The target is AIG2-like protein D from Arabidopsis thaliana.

Target sequence: MSGTVTMHSVFVYGSLMADDVVRLLLNRIPQTASATLPDFHRFSIKGRVYPAIIPAKSDKVSGKVLFGITDDELNVLDEFEDVEYERENVQVLLTDSSDEKLQTKTYVWAKKDDPDLYGTWDFEEWKQLHMEGFLKMTKEFAEELNLPKSEI

Starting minibinder sequence: MMNEKEIQEKFIEELGKLYPLSEERLRELAKGFWIQVKFKRWKRGQPLELTPEQFNYYFRRYLAYLEKLR

Here is the predicted structure of the unmutated complex.
């Protein structure tokens, strides 16, 4: 059991793979490890620049695990992902550790039969075409999330 | 359809009914509410103007968010 607080791990496969996005949201960069999530497919979403994953037998999703995520940080990620995703427990393989199995959390697309899901989402393409604009829009949101609201 | 100004004004009115907050605090929270609504709708390619039903949806969700921070 890690420390005096619950610590989570989260497998990320989209914009959260970018350190700059994570830094905006959490004000730090957690320890990470490369991983694959078997039996899922990473789709593009019509009208959006970020991806979705849905179970898909014999397929896999490359991404990374963020370690040491606190309850408060998990709440930030939940607000960022909002209602389009559901947080689920999954098993990933840590690719730099001889495919060691890890139980972790991830964000699965909530609408399982969504006709807007198509193709295969590509992180390198997203970095080239969309990351700069995404960071600009996310910065304001992230700053608001970090403002104190205790008086309510 | 409510625009940015109307959304923030409606938020101040509705939140002020629920909590004894100063005008300054209400305005700060209204700005935060708008920022979250704007981001979420921008991500989804949705209009930034809200119907009354959409306002109520985001208002209730933002209240739940604030309660989690306590």
């Amino acid at each position: 059991m890690s420390g005096t607080v619950t610590m989570h791990s989260v497998f990320v496969y989209g914009s959260l793979m970018a350190d700059d996005v994570v830094r905006l949201l959490l004000n730090r960069i957690p320890q990470t490890a490369s991983a694959t999530l078997p039996d899922f497919h990473r789709f593009s979403i019509k009208g959006r620049v970020y991806p979705a994953i849905i179970p898909a037998k014999s397929d896999k999703v490359s991404g990374k695990v963020l370690f040491g995520i606190t309850d408060d940080e998990l709440n930030v990620l939940d607000e960022f992902e909002d209602v389009e995703y559901e947080r689920e427990n999954v098993q990933v393989l840590l690719t730099d550790s001889s495919d060691e199995k890890l139980q972790t959390k991830t964000y699965v697309w909530a609408k399982k039969d969504d006709p807007d899901l198509y193709g295969t989402w590509d992180f390198e393409e997203w970095k080239q075409l969309h990351m700069e604009g995404f960071l600009k829009m996310t910065k304001e949101f992230a700053e608001e999330l970090n403002l104190p609201k205790s008086e309510i | 359809m409510m625009n940015e100004k109307e959304i923030q004004e409606k938020f101040i009115e509705e939140l002020g009914k629920l909590y004894p907050l100063s005008e300054e605090r209400l305005r700060e929270l209204a700005k935060g509410f708008w920022i979250q609504v704007k981001f979420k709708r921008w991500k989804r390619g949705q209009p930034l103007e809200l119907t009354p039903e959409q306002f109520n949806y985001y208002f209730r969700r933002y209240l739940a968010y604030l309660e989690k921070l306590r």

All structures and outcomes here are computed predictions, untested by experiment.

The first round made the change Arg25Gln in the binder's second helix, where the arginine only grazed the target's Lys149, Ser150 and Glu151. The variant was predicted to engage the target more strongly than the starting design did, and it was carried forward. Gln25 settled against target Ser150, which also gained a hydrogen bond from binder Glu28. A shorter, neutral side chain may have fitted this loop more easily.

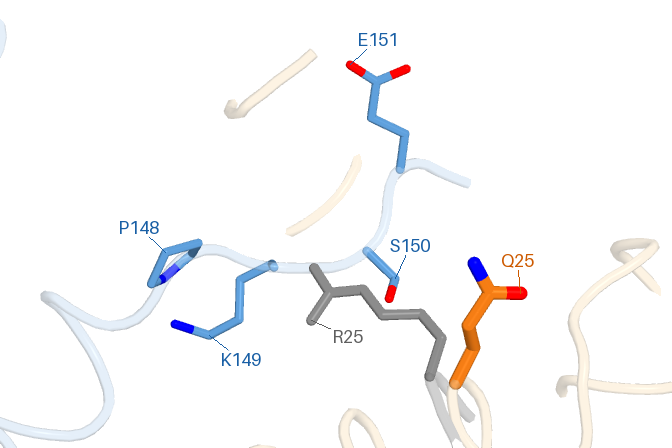
Arg25Gln beside target Lys149, Ser150 and Glu151, with the old side chain in gray, the new one in orange and target residues in blue. Dashes in these pictures mark polar contacts in a single prediction; the text goes by what most predictions agree on, which may be fewer bonds.

Phe39Leu altered a second-helix residue that nestled among the target's Phe80, Met137, Thr138 and Phe141. Bearing this change, the binder was predicted to bind far less strongly, and Phe39 stayed. Leucine reached target Met137 and Phe141 but lost Phe80 and Thr138, which suggested that it was too small for this hydrophobic pocket.

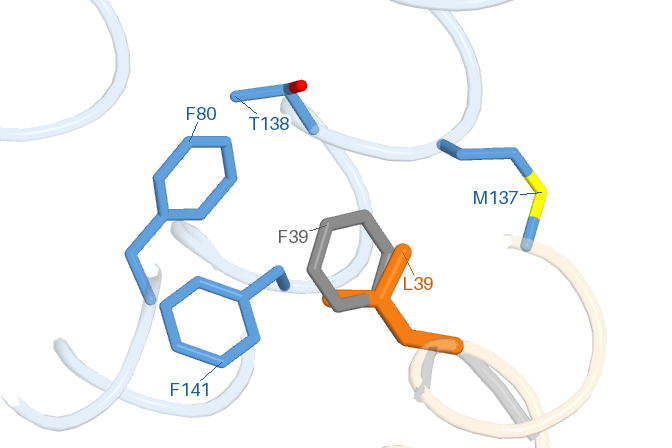
Phe39Leu among target Phe80, Met137, Thr138 and Phe141.

Lys38Tyr/Glu67Met replaced a second-helix lysine that formed a salt bridge with target Glu140 and a third-helix glutamate that lay against target Ile152. Relative to the best design so far, the pair made the modelled interaction much weaker and was dropped. Tyr38 leaned on target Met137, while Met67 still met Ile152. Losing the salt bridge was a plausible cause, though neither change was tried alone.

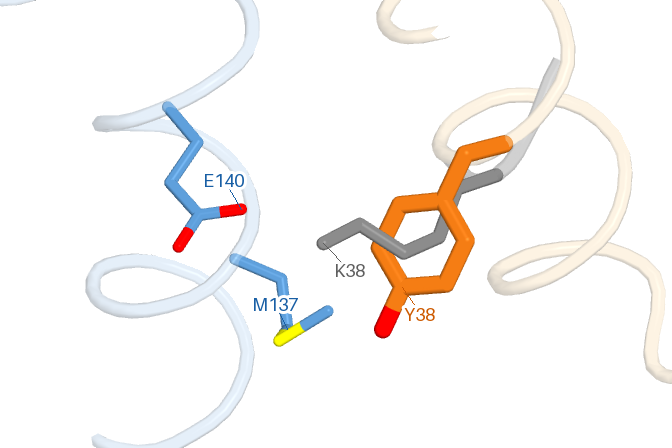
Lys38Tyr with target Met137 and Glu140.

Tyr65Arg exchanged a third-helix ring that rested on the target's Glu79 and Leu145. In the predictions it appeared to compromise binding severely, and it was discarded. Arginine kept the same neighbours, but a flexible, charged chain was probably a poor substitute for a flat aromatic surface, even beside a glutamate.

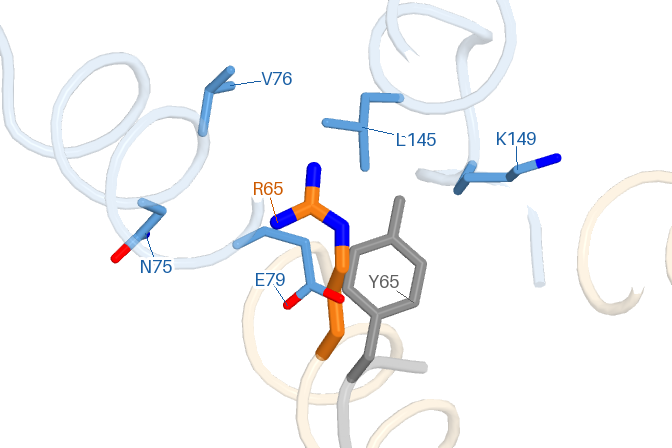
Tyr65Arg with target Glu79, Leu145 and nearby residues.

Leu29Glu put an acid in the second helix, where leucine touched the target's Lys149 and Ser150. Once it was introduced, the design became a weaker binder in the model, so Leu29 remained. Glu29 hydrogen-bonded to target Ser150, but the binder's Gln25 and Glu28 lost their hold on that serine. The new bonds may not have repaid the cost of drawing a carboxylate out of water.

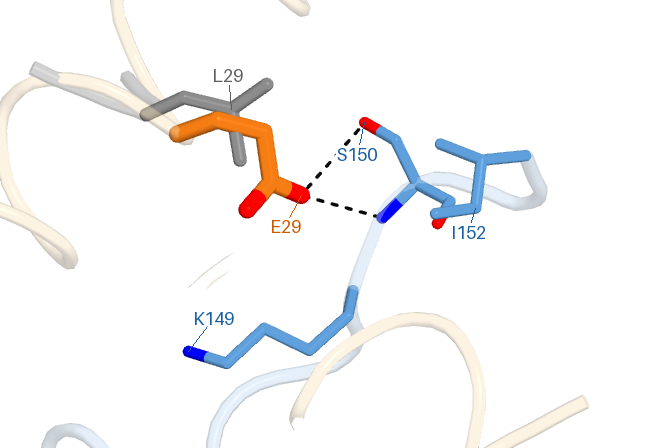
Leu29Glu near target Lys149, Ser150 and Ile152.

Leu29Thr placed a small, uncharged residue at the same site against target Lys149 and Ser150. This variant was predicted to engage the target about as strongly as the best design so far, and was not adopted. Threonine merely brushed Ser150, implying that leucine's packing was dispensable and that the glutamate's difficulty had lain in its charge or length.

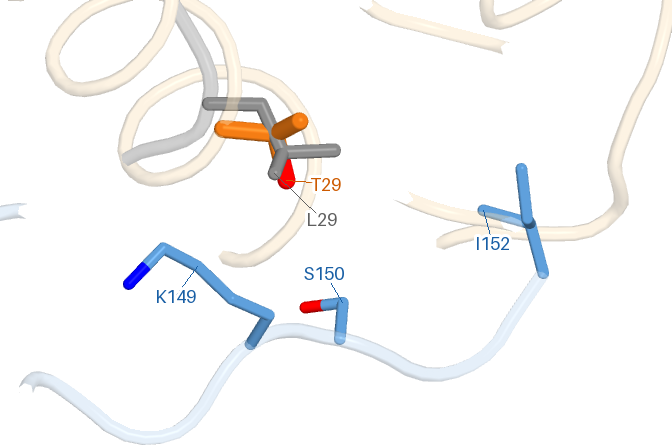
Leu29Thr near target Lys149, Ser150 and Ile152.

Tyr65Phe removed the hydroxyl from the binder ring lying on target Glu79 and Leu145. With this change, the binder was expected to bind less strongly, and tyrosine was retained. Phenylalanine touched the same residues, so the contacts did not explain the loss. Taken with the larger penalty for arginine, the result suggested that both ring and hydroxyl mattered.

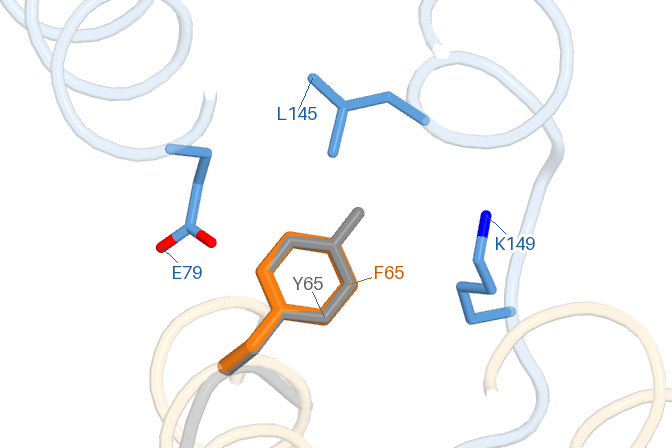
Tyr65Phe with target Glu79, Leu145 and Lys149.

Phe39Ile returned to the pocket lined by the target's Phe80, Met137, Thr138 and Phe141. Compared with the best design so far, it made the computed interaction far weaker and was rejected. Isoleucine met target Met137, Glu140 and Phe141 but, like leucine, missed Phe80 and Thr138. Hydrophobicity apparently did not suffice without the ring's reach and shape.

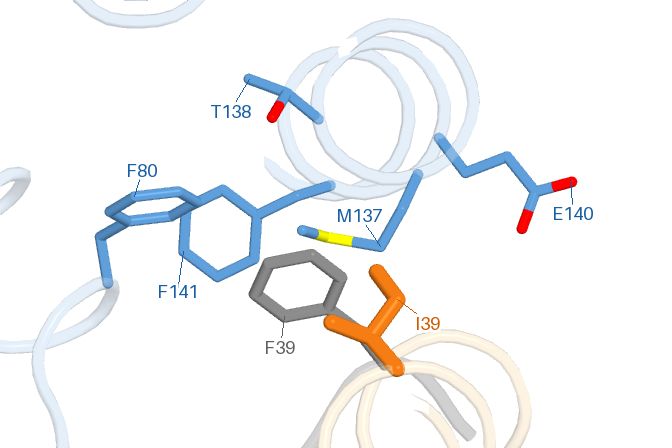
Phe39Ile among target Phe80, Met137, Thr138, Glu140 and Phe141.

Trp42Val/Tyr65Arg replaced a second-helix tryptophan covering target Gly133, Phe134 and Met137, along with the tyrosine on target Glu79 and Leu145. The pair appeared to reduce predicted binding sharply and was set aside. Val42 kept only Met137, and Arg65 only Glu79. Since Tyr65Arg had been very costly alone, the valine's share could not be judged.

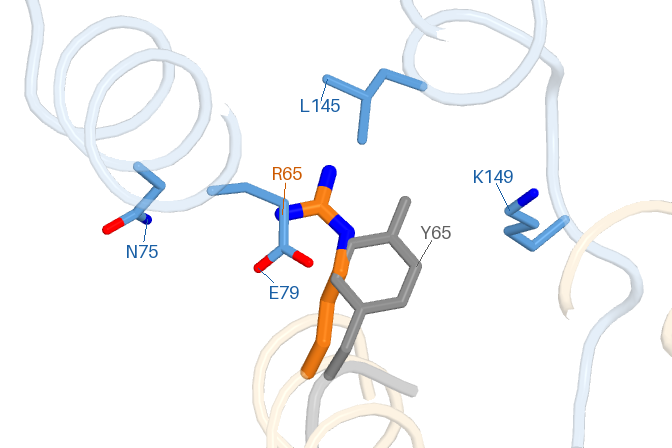
Tyr65Arg with target Asn75, Glu79, Leu145 and Lys149.

Tyr19Leu changed a binder loop residue that lay against target Ile152. With leucine in place, the modelled binder became neither appreciably tighter nor weaker, and Tyr19 was kept. Leucine made the same contact, which seemed not to require a ring.

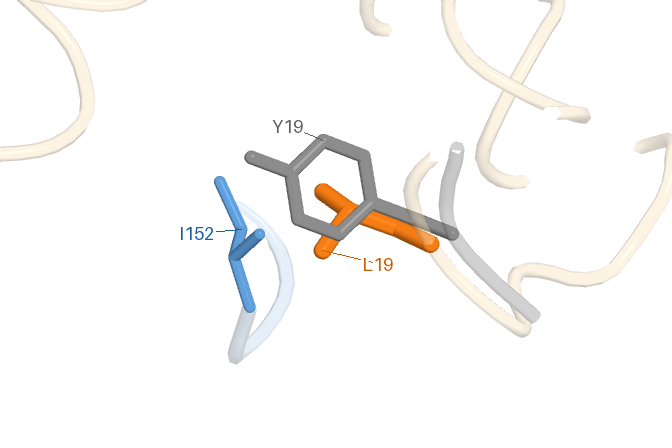
Tyr19Leu beside target Ile152.

Trp42Gln/Leu63Val altered the tryptophan over target Gly133, Phe134 and Met137 and a third-helix leucine that scarcely reached target Ile152. The variant was computed to engage the target about as strongly as the best design so far, and went no further. Gln42 retained Met137, Val63 stayed marginal, and binder Lys43 traded its hydrogen bond to the backbone of target Phe80 for a salt bridge with Glu84. Either the large ring contributed little or such adjustments made up for it.

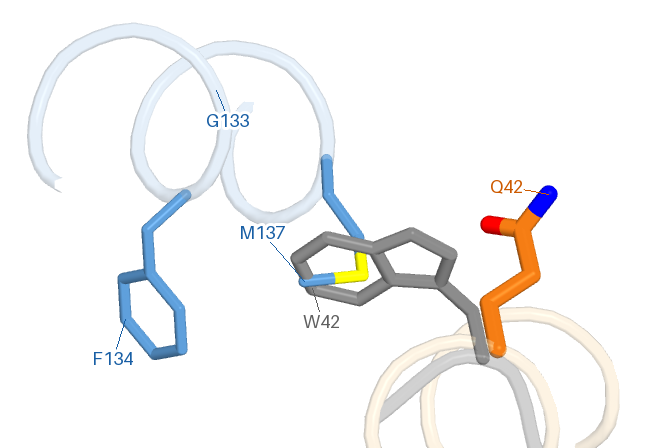
Trp42Gln with target Gly133, Phe134 and Met137.

In the round that tried Gln25Tyr/Lys68Arg, the outgoing glutamine rested on target Ser150, and the third-helix lysine paired with target Glu79. Bearing both changes, the binder bound with essentially unchanged predicted strength, and the pair was not taken up. Tyr25 hydrogen-bonded to the backbone of target Ser150 and Glu151, and Arg68 preserved the salt bridge. The loss of binder Glu28's bond to Ser150 may have offset any gain.

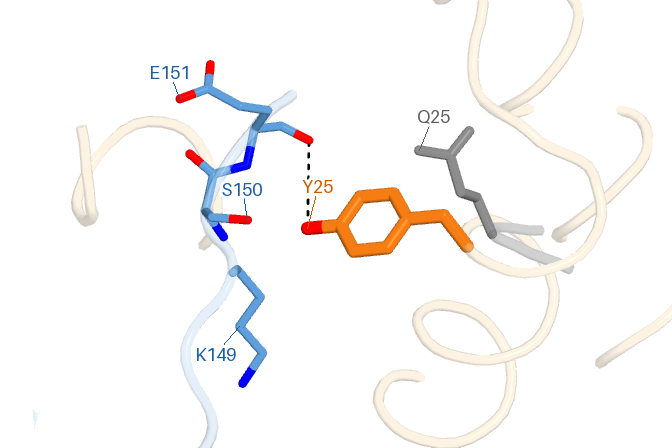
Gln25Tyr beside target Lys149, Ser150 and Glu151.

Glu28His/Leu29Thr changed adjacent binder residues, the first hydrogen-bonded to target Ser150 and the second touching Lys149 and Ser150. Relative to the best design so far, they left the modelled interaction about the same and were not kept. His28 bonded to the backbone of target Pro148, while Thr29 again skimmed Ser150. This loop seemed to accept alternative polar contacts with little preference.

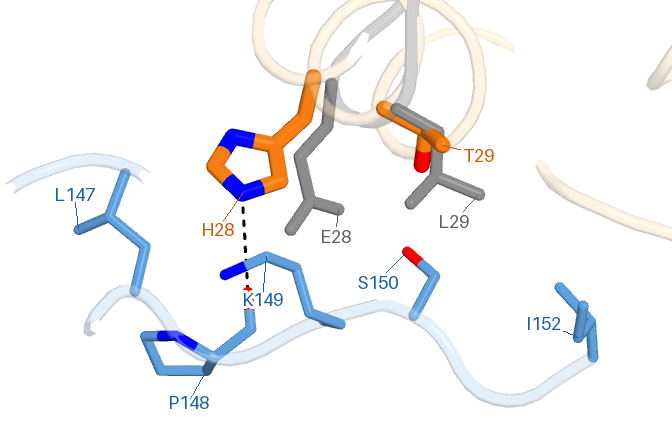
Glu28His/Leu29Thr near target Pro148, Lys149 and Ser150.

Gln36His/Lys68Arg replaced a second-helix glutamine that touched target Phe141 and hydrogen-bonded to Glu144, together with the lysine paired with target Glu79. According to the predictions, the pair appeared to boost binding, and both changes joined Gln25 in the best design so far. His36 lay against Phe141 and Glu144 without the hydrogen bond, and Arg68 maintained the salt bridge. Packing by the histidine ring was a plausible reason, since Lys68Arg had earlier been part of a neutral pair, but neither change was isolated.

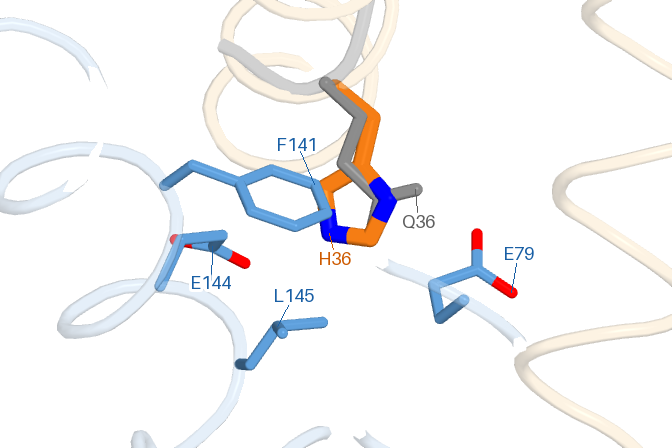
Gln36His with target Glu79, Phe141, Glu144 and Leu145.

Gln25Val/Glu67Phe put hydrophobic side chains where polar ones had met target Ser150 and Ile152, respectively. Once they were introduced, the design was predicted to be about as tight a binder as before, and they were left behind. Val25 and Phe67 kept the same partners, suggesting that extra nonpolar surface earned little along the target's tail.

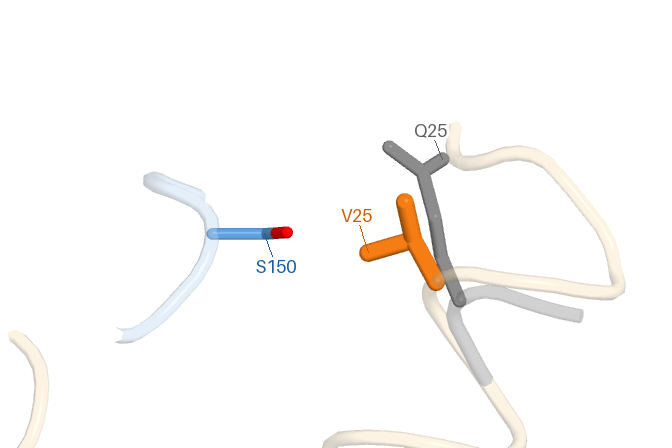
Gln25Val beside target Ser150.

Tyr19Glu/Gln25Lys brought charges to binder positions that had rested on target Ile152 and Ser150. The variant was expected to engage the target about as strongly as the best design so far, which stayed in place. Glu19 had no lasting contact with the target, while Lys25 hydrogen-bonded to the backbone of Ser150. The contact at position 19 therefore looked expendable, or at least easily compensated.

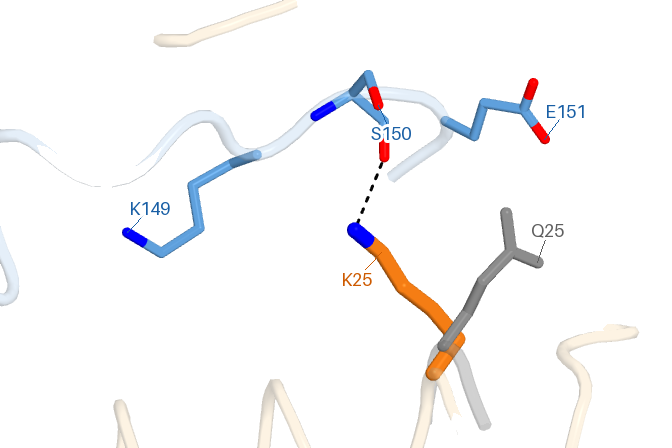
Gln25Lys beside target Lys149, Ser150 and Glu151.

Gln25Lys/Tyr65Phe revisited the glutamine on target Ser150 and the tyrosine on target Glu79 and Leu145. Carrying this pair, the binder was predicted to bind less strongly, and both changes were dropped. Lys25 made only glancing contact, while Phe65 kept its neighbours and added target Lys149. The result echoed that of Tyr65Phe alone, pointing again to the missing hydroxyl.

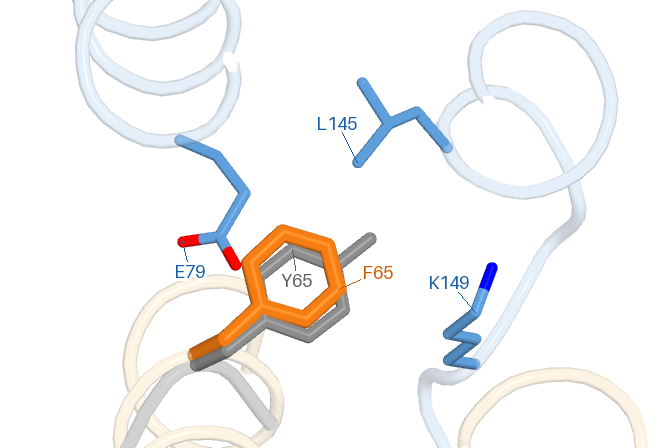
Tyr65Phe with target Glu79, Leu145 and Lys149.

Leu69Lys changed a residue near the end of the third helix that leaned on target Lys149. Relative to the best design so far, it made the predicted interaction slightly stronger and was kept. Lys69 still lay along Lys149 and added a hydrogen bond to the backbone of target Leu145. Its hydrocarbon stem probably stood in for leucine while its amine reached a carbonyl.

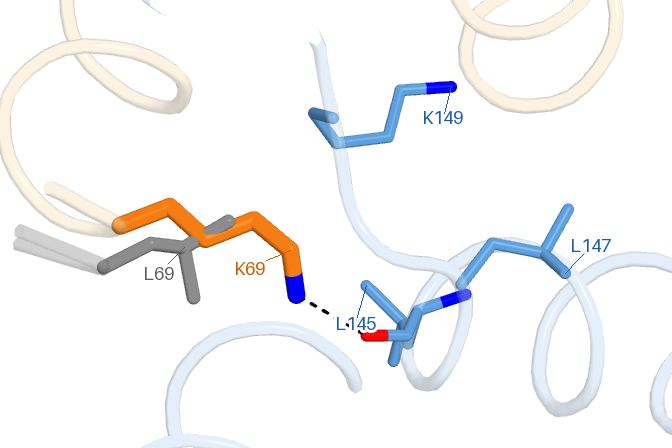
Leu69Lys with target Leu145, Leu147 and Lys149.

The best design overall carried Arg25Gln/Gln36His/Lys68Arg/Leu69Lys. Its interface was modelled with confidence, and it was predicted to bind far better than the starting design.

Final sequence: MMNEKEIQEKFIEELGKLYPLSEEQLRELAKGFWIHVKFKRWKRGQPLELTPEQFNYYFRRYLAYLERKR

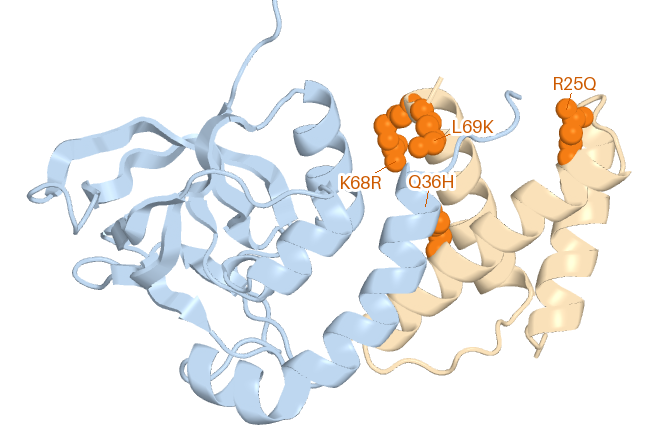
The final complex, with the target in pale blue, the binder in pale orange and the side chains that differ from the start as orange spheres.

The predictions favored a binder anchored by aromatic side chains: phenylalanine at position 39, filling the pocket of target Phe80, Met137, Thr138 and Phe141, and tyrosine at 65, against target Glu79 and Leu145. Around them, basic binder residues faced the target's acids, with Lys38 at Glu140, Lys40 and Arg61 at Asp82, Arg44 at Asp82 and Glu84, and Arg68 at Glu79, although most of these pairings were never varied. Predicted gains came from glutamine at 25, from histidine at 36 together with arginine at 68, and slightly from lysine at 69.

Binder positions 19, 25, 28, 63 and 67, along the target's tail, accepted other residues, mostly in paired changes, and position 42 likewise accepted glutamine. The choices to avoid, by these predictions, were leucine or isoleucine at 39, loss of the ring or hydroxyl at 65, glutamate at 29 and, less certainly, giving up the salt bridge at 38.